Q: The target is a phosphopantetheine-binding protein from Streptomycetaceae: MSPGSTTSQKDTTEVAHQVRAAWAAALEHDDFGNEDDFFDVGGHSLLVARIMAQLGTAVGRRLPLRLFFDHPTVDGLARAIGAPGATADAPQTRENAR

The starting minibinder is: LSRRERREARRIAREALRAVRREAPGLDEEEFVWLVADHFARRVHRRLGVDFPRLREAAKEVLYRYYAEGDEERMARGLVEAASAVA

Folding the sequences together gives this model.
């Protein structure tokens, strides 16, 4: 699993590390895997606003809360933060209202 | 929902609304709506089995509808009605 061009991988790995750190601080424990759902390991929605504000500062741009709610795992959120086009502009639910 | 389940959903709705206002008072409309809707739908799903994705979407619609009024009771009632409709 080594596509070669690693700068993007490295940036996603750094973001995943930052996500894990923010989760651990908010949850006050680090007993979770990168594919665990935040809400299954003791998380609740109120922590999301704080986590996303901290991550926004760490990555240098504003992060809409919907990214967390659409991607509530460390790996999923890290990929969403690193993906181009993930913006505060929310085209919410037009096509996936179902 | 049964009458007992509707009371529980209303309790969860009030808790979600109050908790978000206390913990995140500077949120804009979209942030408020997402946070309350997710919190409400997730807890109602876990306690009462109502479909989570459908309830979260319905809850967002209720909260957008009543956001300008700011009336906690009207929001909570709408959230309970959304849970009943999805159930």
């Amino acid at each position: 699993m080594s596509p070669g061009s690693t700068t993007s991988q490295k940036d996603t790995t750094e973001v995943a590390h930052q996500v894990r750190a923010a989760w651990a601080a908010a949850l006050e424990h680090d007993d979770f895997g990168n594919e665990d759902d935040f809400f299954d390991v003791g998380g609740h929605s109120l922590l999301v606003a704080r986590i996303m504000a901290q991550l926004g500062t760490a990555v240098g741009r504003r992060l809409p809360l919907r990214l967390f709610f659409d991607h509530p795992t460390v790996d999923g959120l890290a990929r969403a933060i690193g993906a181009p086009g993930a913006t505060a502009d929310a085209p919410q639910t037009r096509e996936n209202a179902r | 929902l049964s009458r007992r389940e509707r009371r529980e959903a209303r309790r969860i709705a009030r808790e979600a609304l109050r908790a978000v206002r206390r913990e995140a008072p500077g949120l804009d409309e979209e942030e408020f709506v997402w946070l309350v809707a997710d919190h409400f739908a997730r807890r109602v799903h876990r306690r009462l089995g109502v479909d989570f994705p459908r309830l979260r979407e319905a809850a967002k619609e209720v909260l957008y509808r009543y956001y300008a009024e700011g009336d906690e009771e009207r929001m909570a009632r709408g959230l309970v009605e959304a849970a009943s409709a999805v159930a």

A: All structures and outcomes here are computed predictions, and none has been tested by experiment.

Q: Estimate whether swapping the binder's D to G at position 38 improves, impairs or maintains binding.

A: It is expected to impair binding. D38, on helix 2, hydrogen-bonds to the target's S45 and rests against its F69. The candidate has no reliable pose, but glycine offers no side chain for either contact and may also loosen the helix.

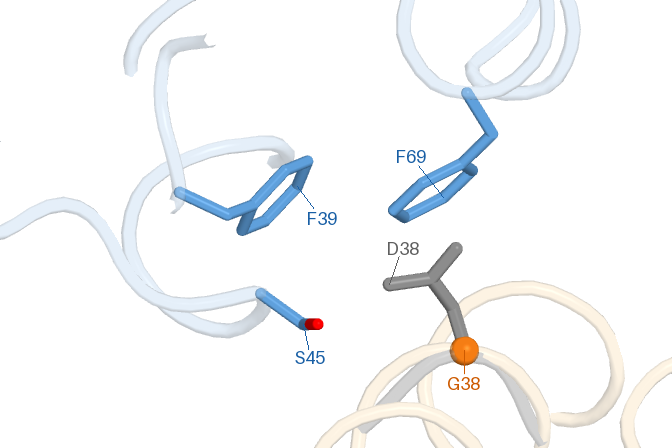
D to G at position 38 is overlaid on the earlier pose, with the old side chain gray, the new residue orange and target F39, S45 and F69 blue. The close-ups each come from a single predicted structure, whose polar contacts are dashed; a bond that most other predictions lack is treated as absent in the text.

Q: Does R to H at position 56 give stronger binding than the baseline?

A: No, predicted binding weakens. R56, on helix 3, only grazes the target's F69, and the histidine candidate cannot be placed with confidence. So light a contact does little to explain the loss.

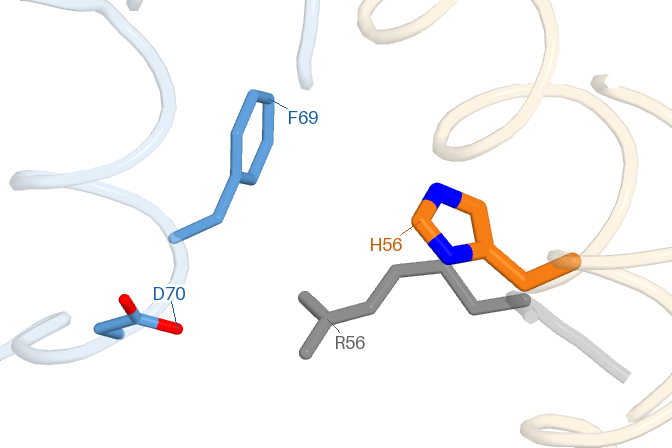
R to H at position 56 is shown with target F69 and D70.

Q: Evaluate D to K at position 38: better binder, worse binder or equivalent?

A: A far worse binder, by prediction, with no dependable pose. Lysine puts a long, positive side chain where aspartate meets the target's S45 and F69. Together with the glycine result, this suggests that the spot suits a short hydrogen-bond acceptor.

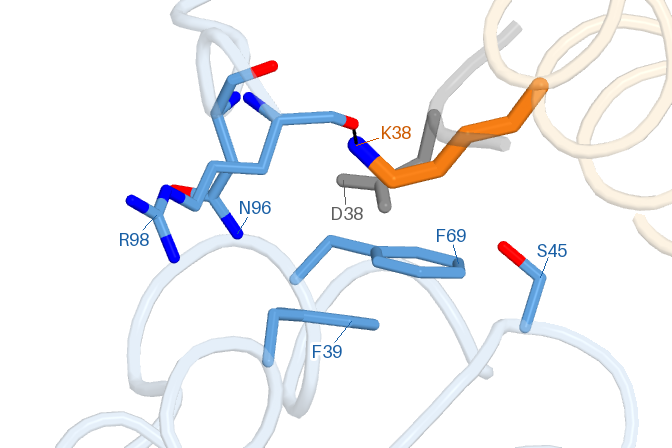
D to K at position 38 is shown with target residues including F39, S45 and F69.

Q: Is H to Y at position 39 a swap that gains affinity?

A: No, predicted affinity is about the same, so histidine stays. The binder's H39, on helix 2, lies against the target's S45, which tyrosine only brushes. The position seems to tolerate another aromatic ring.

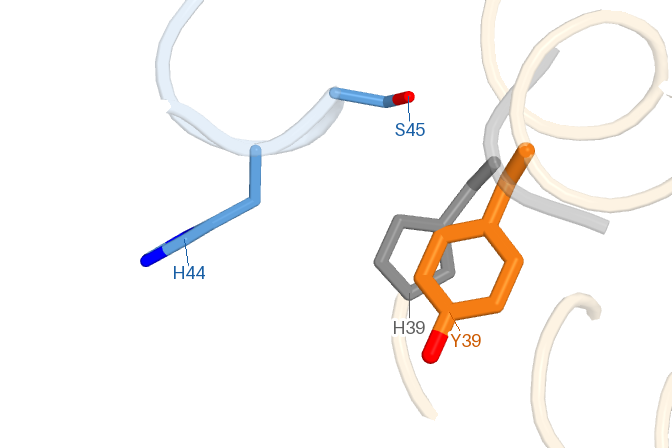
H to Y at position 39 appears beside target H44 and S45.

Q: After V to M at position 20, how well does the candidate bind?

A: Less well than before, according to the predictions. V20, on helix 1, has only a glancing contact with the target's L46, and the candidate's pose is uncertain. The longer methionine may fit poorly in valine's space, though the contacts cannot settle that.

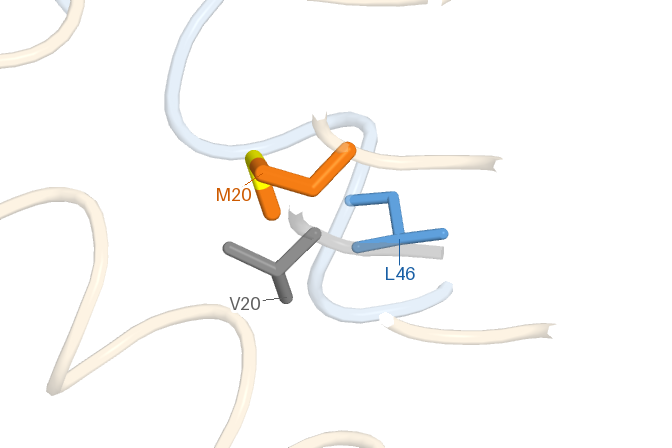
V to M at position 20 is shown with target L46.

Q: True or false: A to Y at position 24 would cost the binder some binding.

A: False; it is predicted to gain binding. A24, in a loop, has no stable contact with the target. Tyrosine reaches the target's L46 and A49 and hydrogen-bonds to the backbone of L46. That apparently outweighs the loss of packing between the binder's A19 and the same leucine. This candidate becomes the baseline.

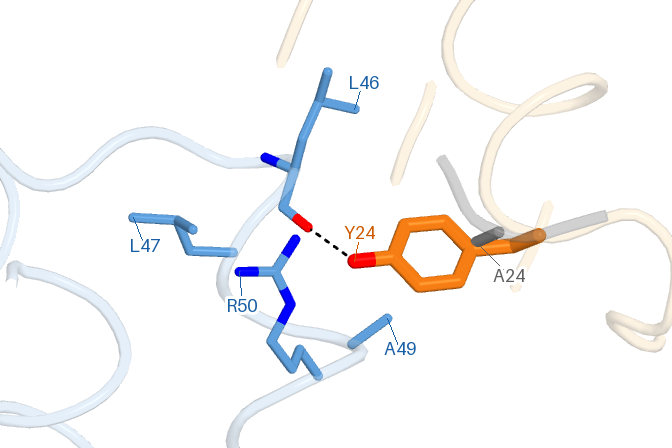
A to Y at position 24 is shown with target L46, L47, A49 and R50.

Q: Is E to L at position 23 expected to improve, impair or maintain binding?

A: It is predicted to improve binding. E23, on helix 1, makes no lasting contact, whereas leucine settles against the target's L46. A nonpolar side chain plausibly covers that leucine better than a charged one can. The baseline now carries both L23 and Y24.

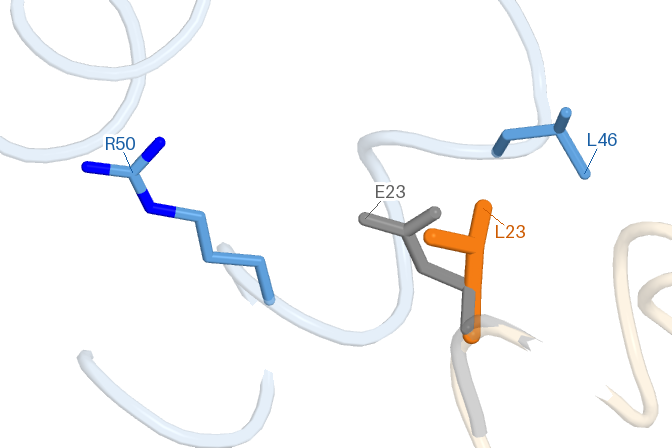
E to L at position 23 appears with target L46 and R50.

Q: Does W to V at position 34 strengthen binding over that baseline?

A: No, modelled binding weakens. W34, on helix 2, spans the target's R66 and F69, while valine reaches only F69. The broad ring is probably needed to cover both.

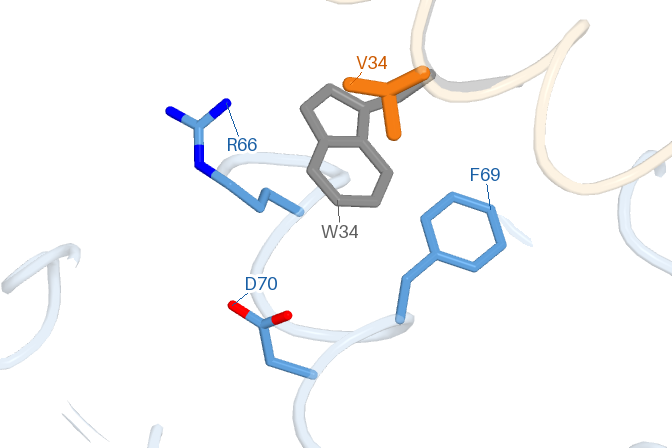
W to V at position 34 is shown with target R66, F69 and D70.

Q: Does H to M at position 39 make a better, worse or equivalent binder?

A: A worse one, as computed. In the current baseline H39 touches the target's S45 and L46, and methionine does too, so the contacts leave the drop unexplained. Since tyrosine is tolerated in the starting design, a flat ring may matter.

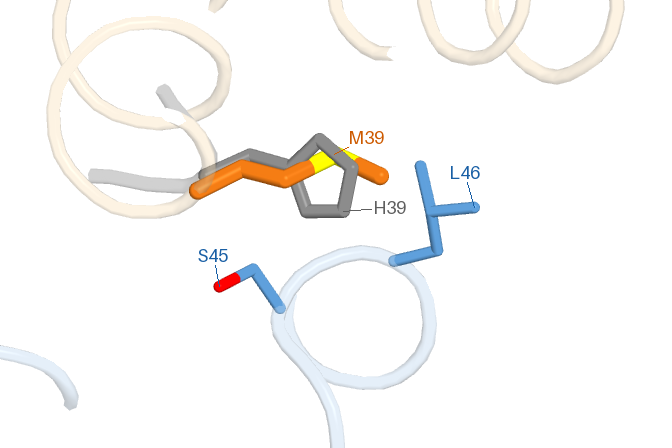
H to M at position 39 is shown with target S45 and L46.

Q: Does E to W at position 30 gain affinity?

A: No, it sharply reduces predicted affinity. In the baseline, E30 on helix 2 forms a salt bridge with the target's R66. No trustworthy pose emerges for tryptophan, but replacing that negative charge with neutral bulk is a likely cause.

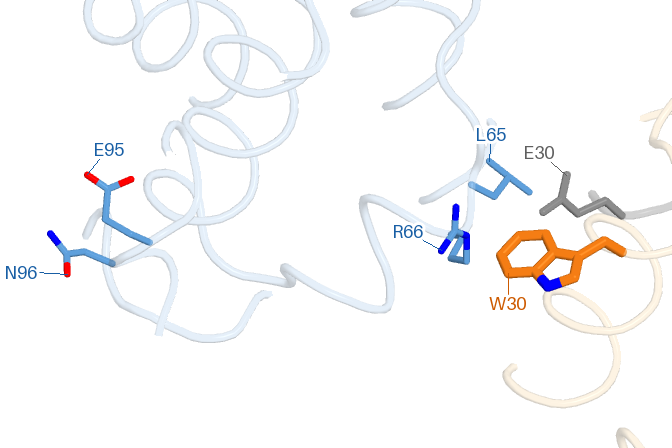
E to W at position 30 appears with target L65, R66, E95 and N96.

Q: How well does the binder bind after A to F at position 19?

A: It is expected to bind far less well. A19, on helix 1, just skims the target's L46, and phenylalanine presses against it more fully. The added contact does not explain the loss; perhaps the large ring crowds the binder's L23 and Y24, which use the same leucine.

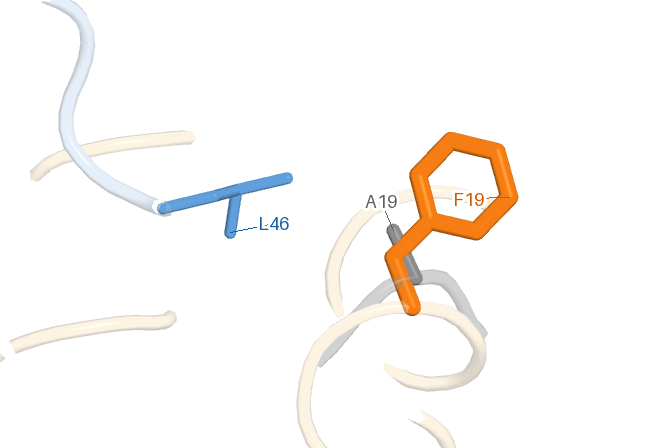
A to F at position 19 is shown with target L46.

Q: True or false: Y to T at position 24 would cost some binding.

A: True, a loss is predicted. Y24 hydrogen-bonds to the backbone of the target's L46 and lies against L46 and A49. Threonine keeps only a faint touch on A49. It has a hydroxyl too, but is presumably too short to deliver it.

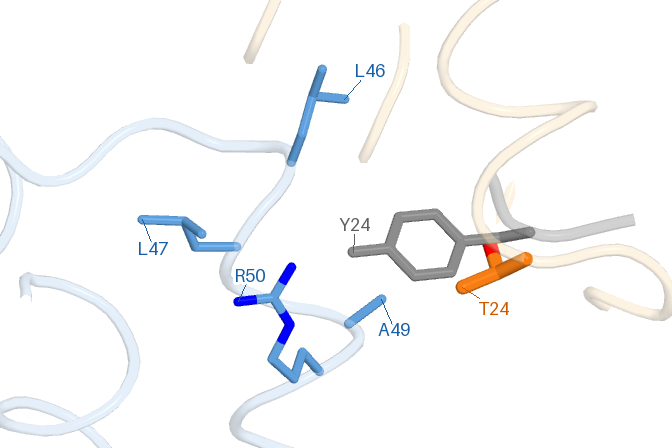
Y to T at position 24 is shown with target L46, L47, A49 and R50.

Q: Estimate the effect on binding of R to K at position 56.

A: It severely impairs modelled binding. Both side chains are positive and only graze the target's F69, but with lysine the binder's L35 no longer rests on F69. Arginine may support that part of the interface indirectly, in a way charge alone cannot.

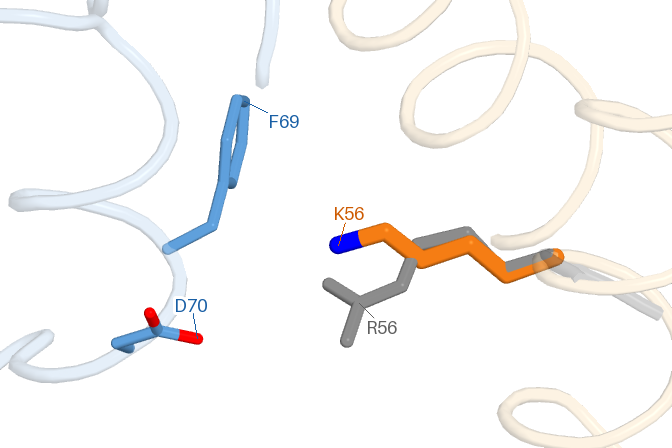
R to K at position 56 appears beside target F69 and D70.

Q: Does Y to M at position 24 bring stronger binding than the baseline?

A: No, binding is expected to be much weaker. Methionine keeps neither tyrosine's hydrogen bond nor its packing against the target's L46 and A49, and the binder's L23 also loses L46. This suggests that tyrosine helps hold its neighbour against the target.

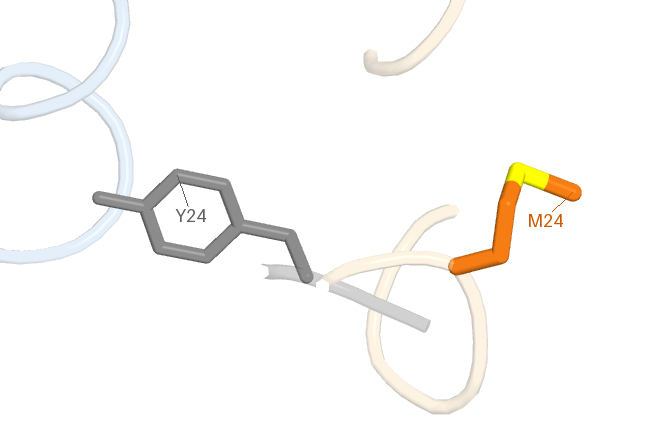
Y to M at position 24 is shown with the old binder overlaid on the new pose and no target residue near enough to draw.

Q: Evaluate H to V at position 39: better, worse or equivalent?

A: Worse, by prediction. Like histidine, valine touches the target's S45 and L46, so no lost partner accounts for it. With methionine also worse and tyrosine about level, a preference for a ring is a reasonable inference.

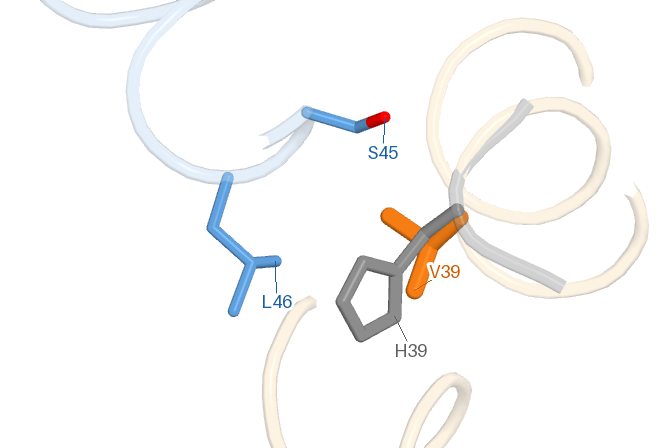
H to V at position 39 is shown with target S45 and L46.

Q: Is R to I at position 56 an affinity-raising swap?

A: No, computed affinity falls steeply. Isoleucine loses arginine's slight touch on the target's F69, which seems too little to explain the drop. Histidine and lysine also fall short, so arginine's reach or its guanidinium group may have a role these contacts do not reveal.

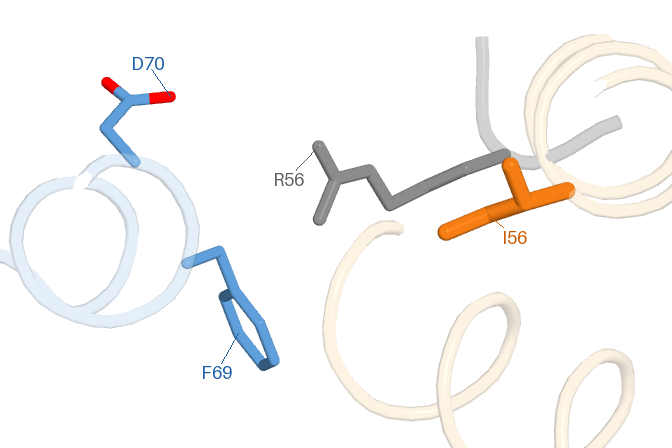
R to I at position 56 is shown with target F69 and D70.

Q: After E to K at position 61, how well does the candidate bind?

A: It is predicted to bind about as well as before, and the baseline keeps glutamate. E61, on helix 3, scarcely reaches the target's R98, and lysine makes no consistent contact. Tolerance of a reversed charge suggests that this pairing contributes little.

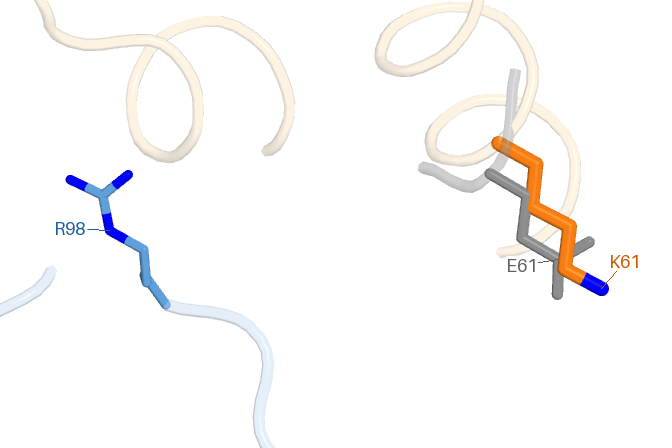
E to K at position 61 appears with target R98.

Q: True or false: E to D at position 31 would cost some binding.

A: False; a large gain is predicted. E31, on helix 2, forms a salt bridge with the target's R62 and sits against its L65. Aspartate keeps both and adds a hydrogen bond to the backbone of L65, although the binder's R46 loses its hydrogen bond to the backbone of the target's F39. The shorter side chain seems to place the same charge more usefully, and the swap joins the baseline.

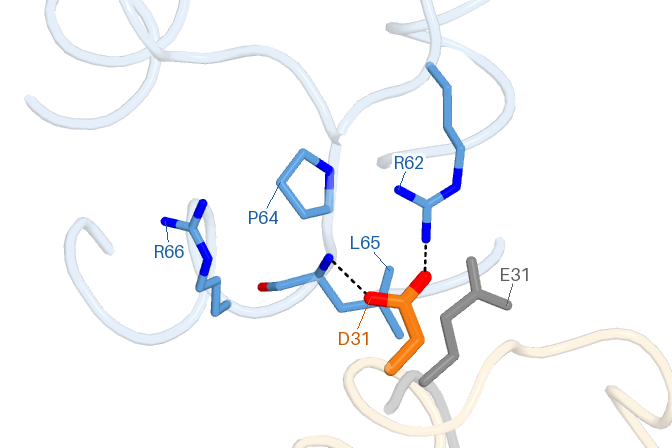
E to D at position 31 is shown with target R62, P64, L65 and R66.

Q: Which candidate is best overall?

A: The one combining L23, Y24 and D31, which is predicted to bind far better than the start and has a confidently modelled interface.

Its sequence is: LSRRERREARRIAREALRAVRRLYPGLDEEDFVWLVADHFARRVHRRLGVDFPRLREAAKEVLYRYYAEGDEERMARGLVEAASAVA

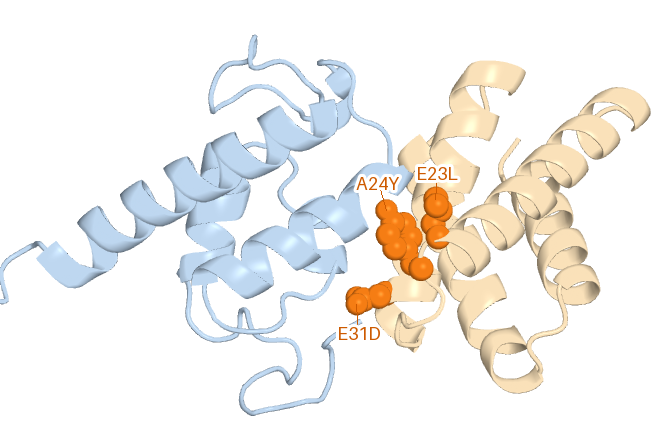
The whole final complex shows the target in pale blue and the binder in pale orange, with side chains that differ from the start as orange spheres.

Q: What does this target want from a binder?

A: The predictions favor acidic side chains facing its arginines: binder D28 and D31 at target R62, and binder E30 at target R66. Aspartate is preferred to glutamate at 31, where it also bonds to the target's backbone. Further along helix 2, they favor a broad ring at 34 over target R66 and F69, aspartate at 38 for target S45, and histidine or perhaps another ring at 39. Binder L27, L35, R42 and Y64 add packing, though no swap tests them.

Near target L46 and A49, they favor tyrosine at 24, which supplies both packing and a bond to the backbone. Leucine is preferred to glutamate at 23, although its contact is not a steady one in the final model.

They argue against bulk at binder positions 19 and 20, smaller or nonaromatic side chains at 24, 34 and 39, and removing the acids at 30 and 38. They also favor keeping the binder's R56, however little it touches the target.